The binder covers a largely helical surface of a PaREP1 family protein from Vulcanisaeta, where nonpolar side chains lie among charged and polar ones. It is a 91-residue minibinder that meets this surface with its first two helices and the loop between them. All structures here are computed, so every effect on binding is a prediction, not a measurement.

Target sequence: MGPDPISLVNTARRDLQTLVNLVSNYERTKDVTILSNIVKLSLSIYDNAINAFLAVKGIRVKDPEHMSQVAHDFIPSEVASADLRDFLIKCLSQTDCNDDYISARIGELGRLVDYVHSVSTHSAIHRGL

Starting binder, the initial running best: SLSPAEEKKKLKKAKEAQKRLAVLVEIYLESQEAKKSGEYKSFGLTKKQRKSLVKKLKKLLKEVEKLKSKNSPEAKKLMKDIKEAIKIAEN

Predicted structure:
Amino acid sequence: MGPDPISLVNTARRDLQTLVNLVSNYERTKDVTILSNIVKLSLSIYDNAINAFLAVKGIRVKDPEHMSQVAHDFIPSEVASADLRDFLIKCLSQTDCNDDYISARIGELGRLVDYVHSVSTHSAIHRGL
Amino acid sequence: SLSPAEEKKKLKKAKEAQKRLAVLVEIYLESQEAKKSGEYKSFGLTKKQRKSLVKKLKKLLKEVEKLKSKNSPEAKKLMKDIKEAIKIAEN
């Protein structure tokens, strides 16, 4: 019994705005701690979007570590690649997180959130919610 | 053999690597606490990602242990932090 999908995706949308500011600050300073915060916030945004998507679809995944894999069976690859979360994890685990790849994958994350928002609002309207 | 400047650069890079890996350890811990409480805060790490994290932490520890400056207070603190991270990630 978690938060409703629209609340989750709206949180993700607000956090995207914060993320844009963090990226700008990182590009200016190259401070490793800002980069870590960027990736951590990106993972939080991603997890909220996926939680919302699975809830809207009525798909229950018992183990949190499988939620990404299951969700991407149903999310068009042109919206977001199945490896997006793994990329963000790898970025933290490497000594060199490529700035160009971060910007592109943050754009992809934004597309994912927009897609889930669209699915969540259409589902609510269809069910009279 | 590394010059003193090269040793300092390697230690700095190791500290930065530890800071990044520590975020992954935090993500794992948060998911374990969320699992206990039933909250949906974090998906955590897959088994494969966690094993990779432990492997990277152990490799980093060995790199610091090979430094001539390994007994400096800075290197000792870093090694302690890495060992603590390994303990958490293996649990």
């Amino acid at each position: 019994m978690g938060p409703d999908p629209i609340s989750l995706v709206n949180t993700a949308r607000r956090d995207l705005q914060t993320l844009v500011n963090l990226v700008s600050n990182y590009e200016r300073t190259k401070d490793v701690t800002i980069l870590s915060n960027i990736v951590k916030l990106s993972l939080s945004i991603y997890d909220n979007a996926i939680n919302a998507f699975l809830a809207v679809k009525g798909i229950r995944v018992k183990d949190p570590e499988h939620m990404s894999q299951v969700a991407h069976d149903f999310i068009p690859s042109e919206v977001a690649s199945a490896d997006l979360r793994d990329f963000l994890i790898k970025c933290l685990s490497q000594t060199d997180c490529n700035d160009d790849y971060i910007s592109a994958r943050i754009g992809e994350l934004g597309r994912l959130v927009d897609y889930v928002h669209s699915v969540s609002t259409h589902s609510a309207i269809h069910r009279g919610l | 053999s590394l010059s003193p400047a090269e040793e300092k650069k390697k230690l700095k890079k190791a500290k930065e690597a530890q800071k990044r890996l520590a975020v992954l350890v935090e993500i794992y811990l948060e998911s374990q606490e969320a699992k206990k409480s039933g909250e949906y805060k974090s998906f955590g790490l897959t088994k494969k990602q966690r094993k990779s994290l432990v492997k990277k932490l152990k490799k980093l520890l060995k790199e610091v242990e090979k430094l001539k400056s390994k007994n400096s207070p800075e290197a000792k603190k870093l090694m302690k932090d890495i060992k603590e991270a390994i303990k958490i990630a293996e649990n």

The first design puts tryptophan in place of both Glu26, a first-helix residue salt-bridged to target Lys40, and Gln49, a second-helix residue that hydrogen-bonds to target Asp86 and touches Ile89. With these swaps, predicted binding gets much worse. No reliable bound arrangement emerges, plausibly because bulky rings displace two polar pairings.

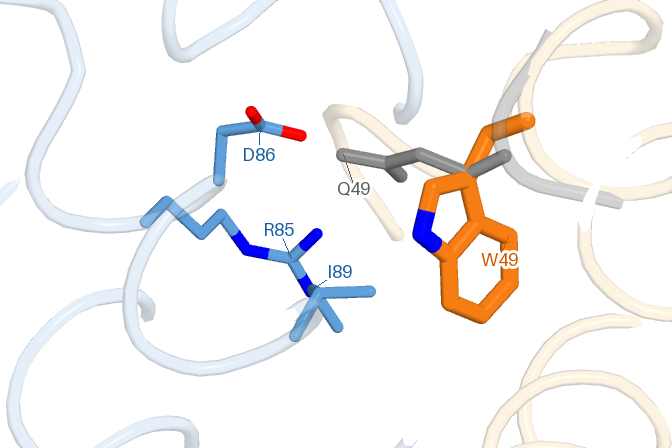
Tryptophan (orange) in place of Gln49 (gray), overlaid on the earlier pose, with target Arg85, Asp86 and Ile89 (blue). Only one of the repeated predictions is pictured each time, with dashes for its possible hydrogen bonds; a bond that most other predictions lack is treated as absent in the text.

Next come glutamate in place of first-helix Lys19, which has no stable partner, and glycine in place of loop Leu45, which rests on target Ile89. Judged against the running best, the modelled hold is looser. Gly45 loses that contact, and binder Phe43 loses target Tyr46 and Asp47, suggesting a less well anchored loop.

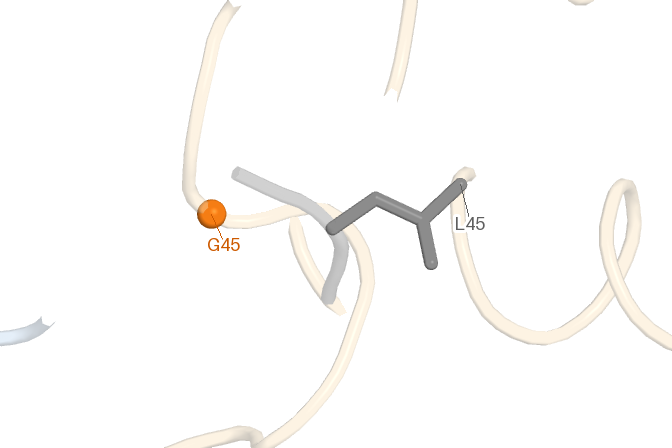
Glycine in place of Leu45, with the old binder overlaid on the new pose.

A first-helix design has phenylalanine in place of Leu21, valine in place of Leu24 and aspartate in place of noncontacting Ser31. Both leucines touch target Ser93, and Leu24 also meets target Ile89 and Leu92. Affinity is expected to decrease. Phe21 makes no lasting contact and Val24 keeps only Ile89, so thinner packing may be responsible.

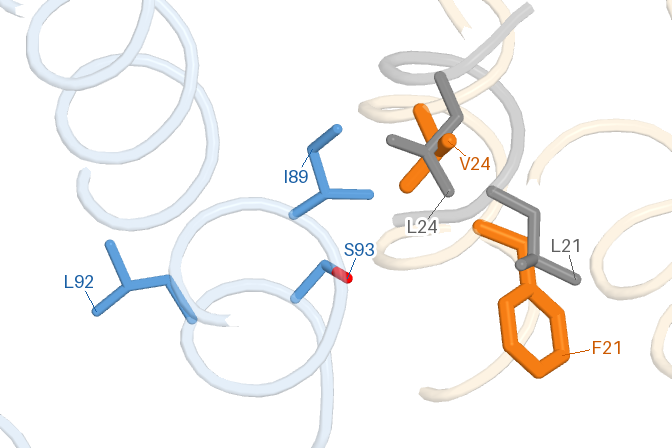
Valine in place of Leu24 and phenylalanine in place of Leu21, with target Ile89, Leu92 and Ser93.

Another design tries threonine in place of Leu21, valine in place of Leu24 and phenylalanine in place of Leu45, all facing that same patch. Set against the running best, it is predicted to be a far weaker binder. Phe45 still touches target Ile89, but Thr21 only grazes target Ser93, now Val24's sole partner. The shorter, branched side chains probably cover the patch poorly.

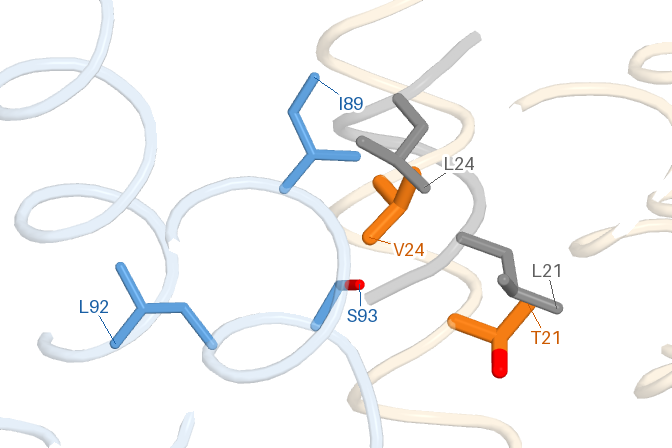
Valine in place of Leu24 and threonine in place of Leu21, with target Ile89, Leu92 and Ser93.

Isoleucine in place of first-helix Glu16, which grazes target Val32, accompanies phenylalanine in place of Leu24, over target Ile89, Leu92 and Ser93. When it comes to this pair, computed binding gets worse. Ile16 settles on Val32 and Phe24 adds target Val39, but binder Leu45 leaves Ile89. The ring may crowd its neighbor, although the contacts offer no clear explanation.

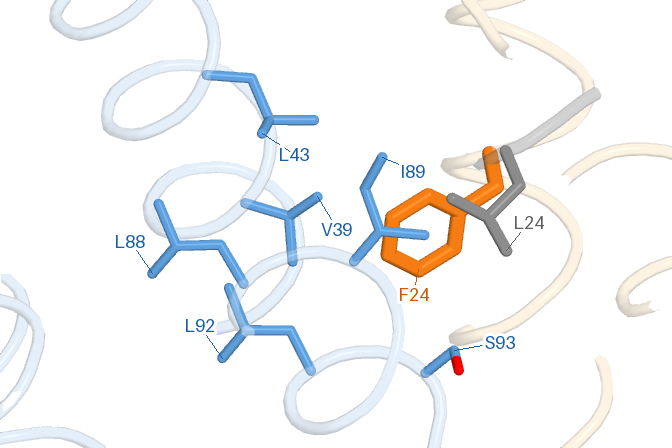
Phenylalanine in place of Leu24, with target Val39, Ile89, Leu92 and Ser93.

The next swaps are arginine in place of first-helix Ile27, lightly touching target Leu43 and Leu92, and glutamate in place of loop Thr46, lightly touching target Glu65. The modelled hold is neither clearly firmer nor looser. Arg27 lies against Leu43 and forms a salt bridge with target Asp47, but repulsion from target Arg85 may cancel the benefit.

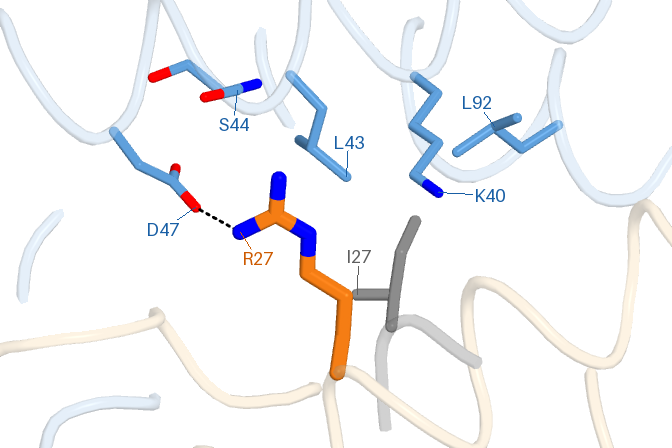
Arginine in place of Ile27, with target Lys40, Leu43, Asp47 and Leu92.

Also in the first helix, arginine in place of noncontacting Lys13 joins methionine in place of Arg20, which touches target Leu92 and Thr95 and hydrogen-bonds to the Gln94 backbone. Affinity is expected to increase, and this design becomes the running best. Met20 nestles among target Val32, Leu35, Ser36, Leu92 and Gln94, while binder Lys19 gains a hydrogen bond to target Thr33. A flexible nonpolar chain plausibly suits this site, though its effect is not separated from that of Arg13, which has no stable partner.

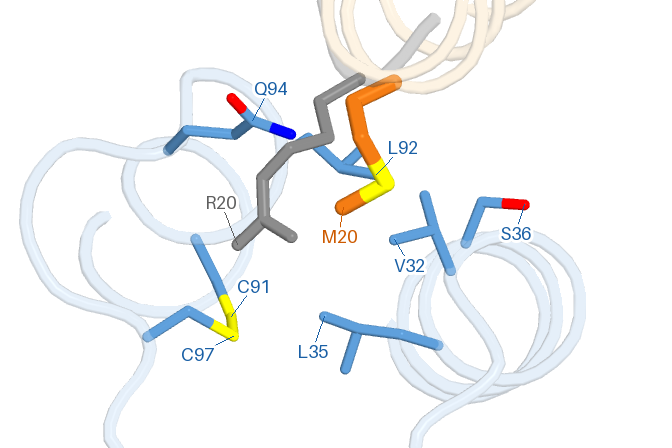
Methionine in place of Arg20, with target Val32, Leu35, Ser36, Leu92 and Gln94.

On that background, glutamine goes in place of Leu24, over target Ile89, Leu92 and Ser93, and isoleucine in place of loop Phe43, which contacts target Tyr46, Asp47, Ile50, Asn51, Met67 and Arg85. The design is computed to be a roughly equivalent binder. Ile43 loses Asn51 and a backbone hydrogen bond to Asp47, while Gln24 hydrogen-bonds to Ser93 and the Ile89 backbone, perhaps compensating.

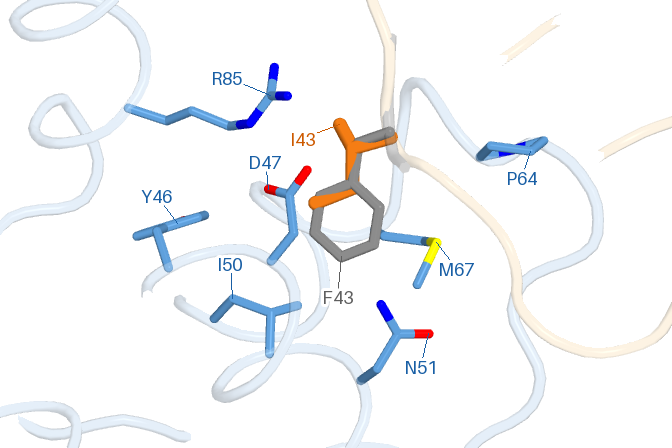
Isoleucine in place of Phe43, with target Tyr46, Asp47, Ile50, Met67 and Arg85.

Methionine in place of first-helix Val23, which sits against target Lys40 and Leu92, is paired with arginine in place of Leu24, beside target Ile89, Leu92 and Ser93. Here predicted binding gets much worse. The binder cannot be placed with confidence; two longer chains, one charged, may fit poorly around Leu92.

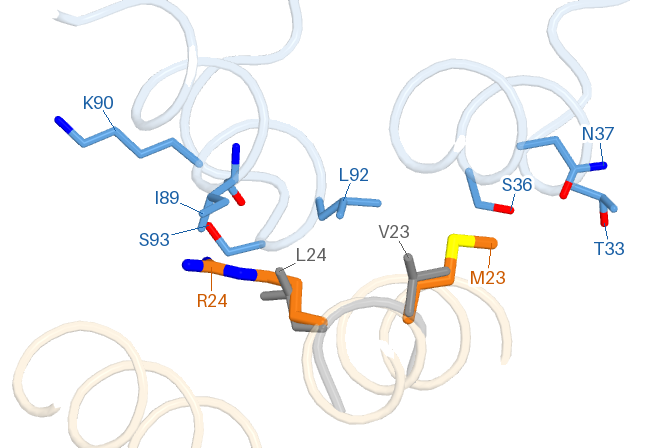
Arginine in place of Leu24 and methionine in place of Val23, overlaid on the earlier pose, with target Ser36, Ile89, Leu92 and Ser93.

The following design has phenylalanine in place of Met20, between target Val32, Leu35 and Leu92, with asparagine in place of Glu26 and lysine in place of Glu30, which respectively pair with and brush target Lys40. Judged against the running best, its modelled hold is far looser. Phe20 misses Leu35, and neither Asn26 nor Lys30 engages the target. Lost charge attraction and poorer fit could both contribute.

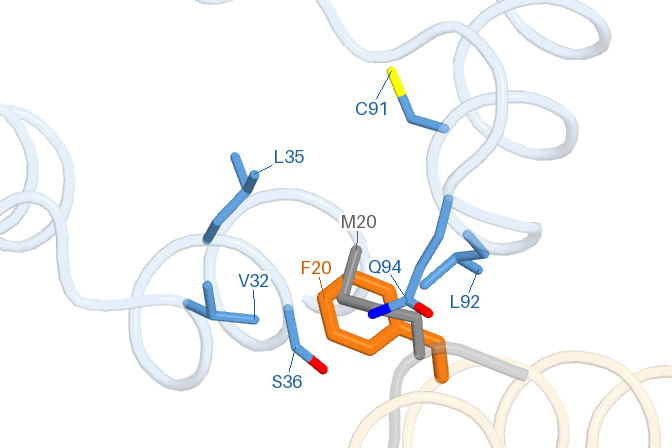
Phenylalanine in place of Met20, with target Val32, Leu35, Ser36 and Leu92.

Threonine then goes in place of first-helix Ala17, which lacks a regular contact, and asparagine in place of Thr46, at the edge of target Glu65. Predicted affinity stays about the same. Thr17 reaches target Thr95 and Asn46 rests on Glu65, but these contacts apparently add little.

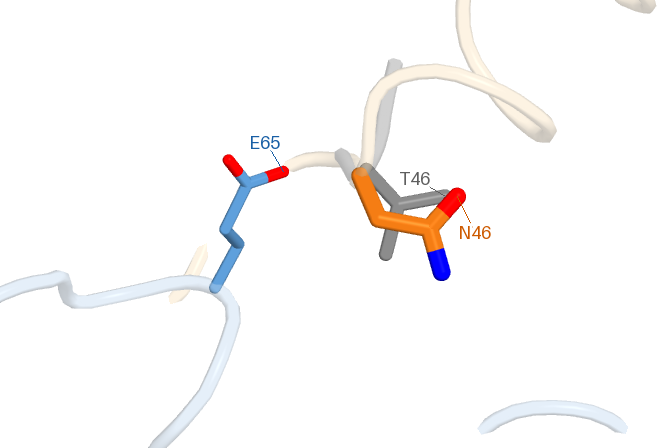
Asparagine in place of Thr46, with target Glu65.

Another design puts alanine in place of both Ile27, which skims target Leu43, Arg85 and Leu92, and loop Gly44, whose backbone hydrogen-bonds to Arg85. Set against the running best, it is a weaker predicted binder. Ala27 is out of contact and the hydrogen bond disappears, possibly because it requires a backbone shape that glycine adopts more easily.

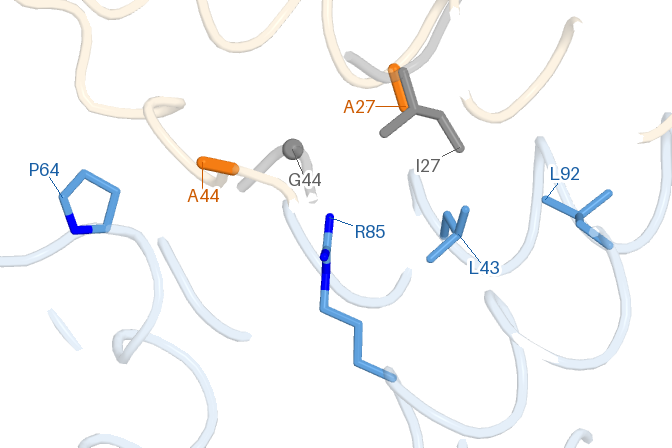
Alanine in place of Gly44 and Ile27, with target Leu43, Pro64, Arg85 and Leu92.

Next are methionine in place of Lys19, hydrogen-bonded to target Thr33, valine in place of lightly engaged Ile27, and arginine in place of Leu45, on target Ile89. With these swaps, computed binding gets worse. The binder shifts: Met19 touches target Val32 and Thr33, Arg45 moves to target Pro64 and Glu65, and binder Phe43 loses target Tyr46 and Asp47. Together with the Gly45 design, this suggests that leucine helps seat the loop.

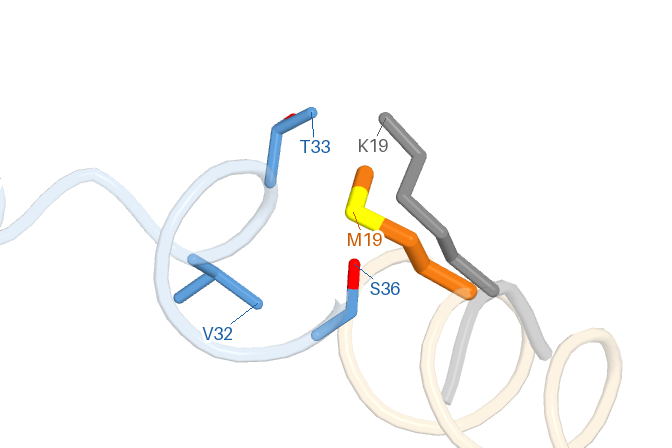
Methionine in place of Lys19, with target Val32, Thr33 and Ser36.

Arginine in place of noncontacting Ala17 comes with glutamine in place of second-helix Lys56, which leans on target Ser93. The modelled hold is essentially unchanged. Arg17 hydrogen-bonds to the Ser93 backbone and touches target Thr95, while Gln56 nearly lets go of Ser93, so gain and loss may balance.

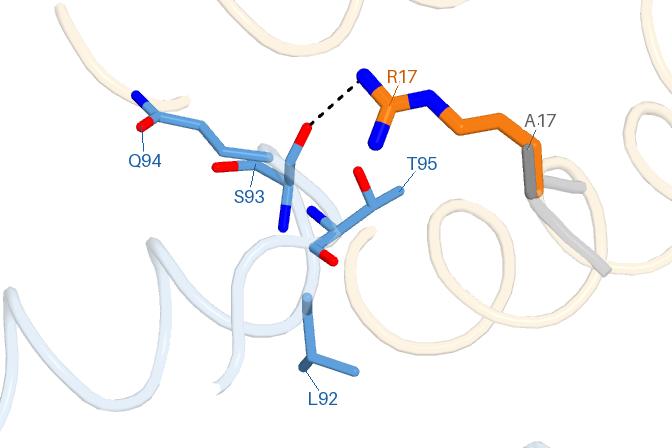
Arginine in place of Ala17, with target Leu92, Ser93, Gln94 and Thr95.

A further design combines aspartate in place of Glu16, now against target Val32, asparagine in place of loop Lys41, whose backbone hydrogen-bonds to target Asn51, and tyrosine in place of Lys56, on target Ser93. Affinity is expected to increase, and all three swaps enter the running best. Each position keeps its partner, and binder Met20 adds target Cys91. Such similar contacts leave the gain largely unexplained.

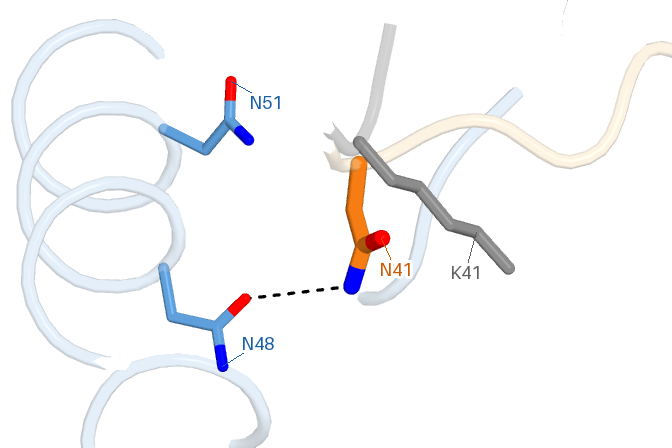
Asparagine in place of Lys41, with target Asn48 and Asn51.

Isoleucine in place of Lys19, which touches target Val32 and hydrogen-bonds to Thr33, is then joined by glycine in place of Asn41, backbone-bonded to target Asn51. This design is predicted to be a stronger binder and becomes the running best. Ile19 keeps only Val32, and Gly41 preserves the backbone bond. Isoleucine may better match the nonpolar valine and glycine may relax the loop, but neither is tested alone.

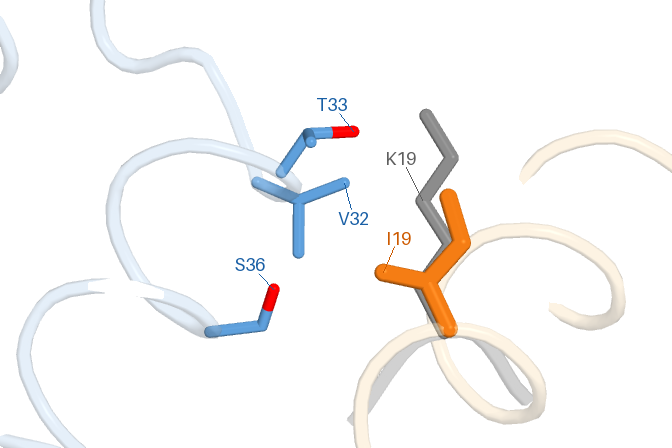
Isoleucine in place of Lys19, with target Val32, Thr33 and Ser36.

In the loop, serine goes in place of Tyr40, now touching target Pro3, Leu8 and Asn51, and isoleucine in place of Phe43, on the patch around target Ile50. Predicted binding stays about where it was. Ser40 disengages, Ile43 retains only target Asp47, Met67 and Arg85, and binder Glu30 loses a salt bridge to target Lys40. The contacts do not explain this tolerance.

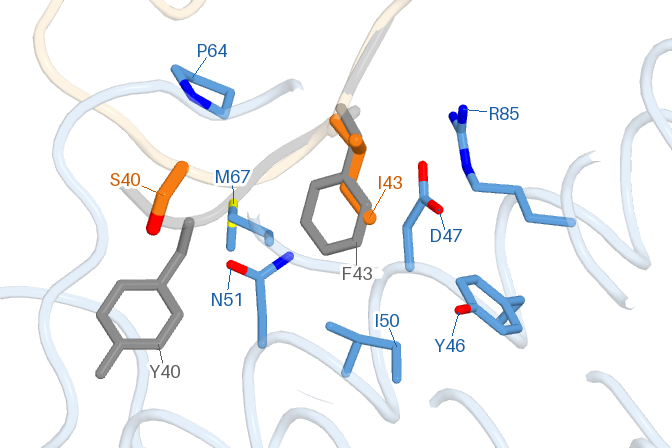
Isoleucine in place of Phe43 and serine in place of Tyr40, with target Asp47, Ile50, Asn51, Met67 and Arg85.

Valine in place of Met20, which contacts target Val32, Leu35, Ser36 and Leu92, accompanies methionine in place of Tyr40, on target Pro3, Leu8 and Asn51. Judged against the running best, the modelled hold is looser. Val20 gains target Ser93 but loses Val32 and Leu92, binder Val23 and Leu24 also leave Leu92, and Met40 merely brushes target Met67. Since losing Tyr40 is tolerated in the preceding design, the shortened residue 20 is the likelier cause, though it is not isolated.

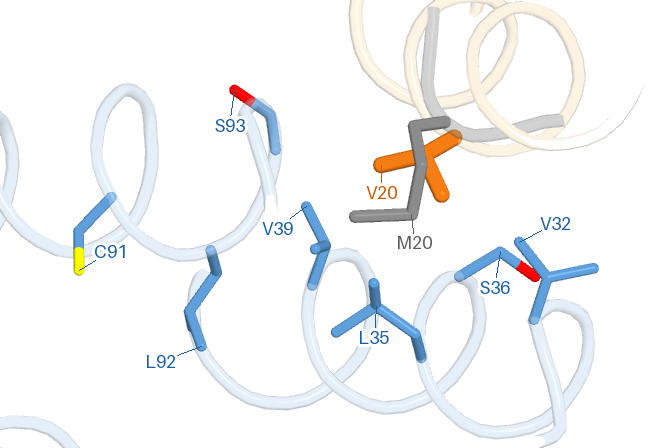
Valine in place of Met20, with target Val32, Leu35, Ser36, Leu92 and Ser93.

The best design overall carries Arg13, Asp16, Ile19, Met20, Gly41 and Tyr56, and is predicted to bind far better than the start.

Its sequence: SLSPAEEKKKLKRAKDAQIMLAVLVEIYLESQEAKKSGEYGSFGLTKKQRKSLVKYLKKLLKEVEKLKSKNSPEAKKLMKDIKEAIKIAEN

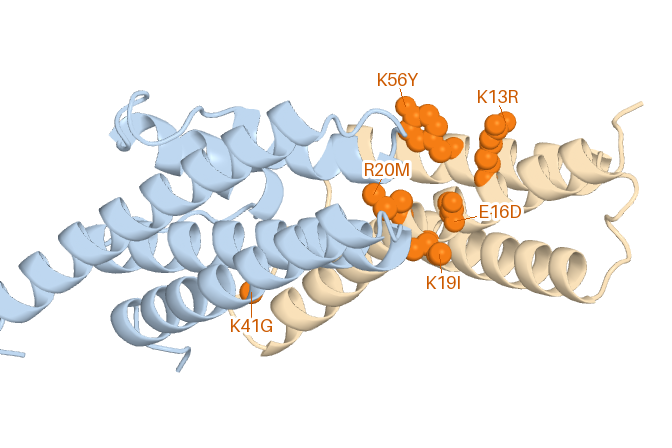
The final complex, with the target pale blue, the binder pale orange and side chains that differ from the start as orange spheres.

Against this target, the predictions favor a first helix with a well-fitted nonpolar face: Ile19 on target Val32, flexible Met20 spanning target Val32, Leu35 and Leu92, and Leu21, Val23 and Leu24 covering target Ile89, Leu92 and Ser93 between them. Hydrogen-bonding glutamine also appears acceptable at binder position 24. Alongside, acidic Glu26 and Glu30 pair with target Lys40, while on the second helix Gln49 hydrogen-bonds to target Asp86 and Tyr56 covers target Ser93.

In the binder's loop, they favor glycines at 41 and 44, with backbone hydrogen bonds to target Asn51 and Arg85, a nonpolar residue at 43 that need not be aromatic, and leucine at 45. Because the swaps come in groups, the cautions are inferences: designs are predicted to fare worse with valine or phenylalanine at 20 or 24, arginine at 24, alanine at 44, a replacement for Leu45, or no acidic partner for target Lys40.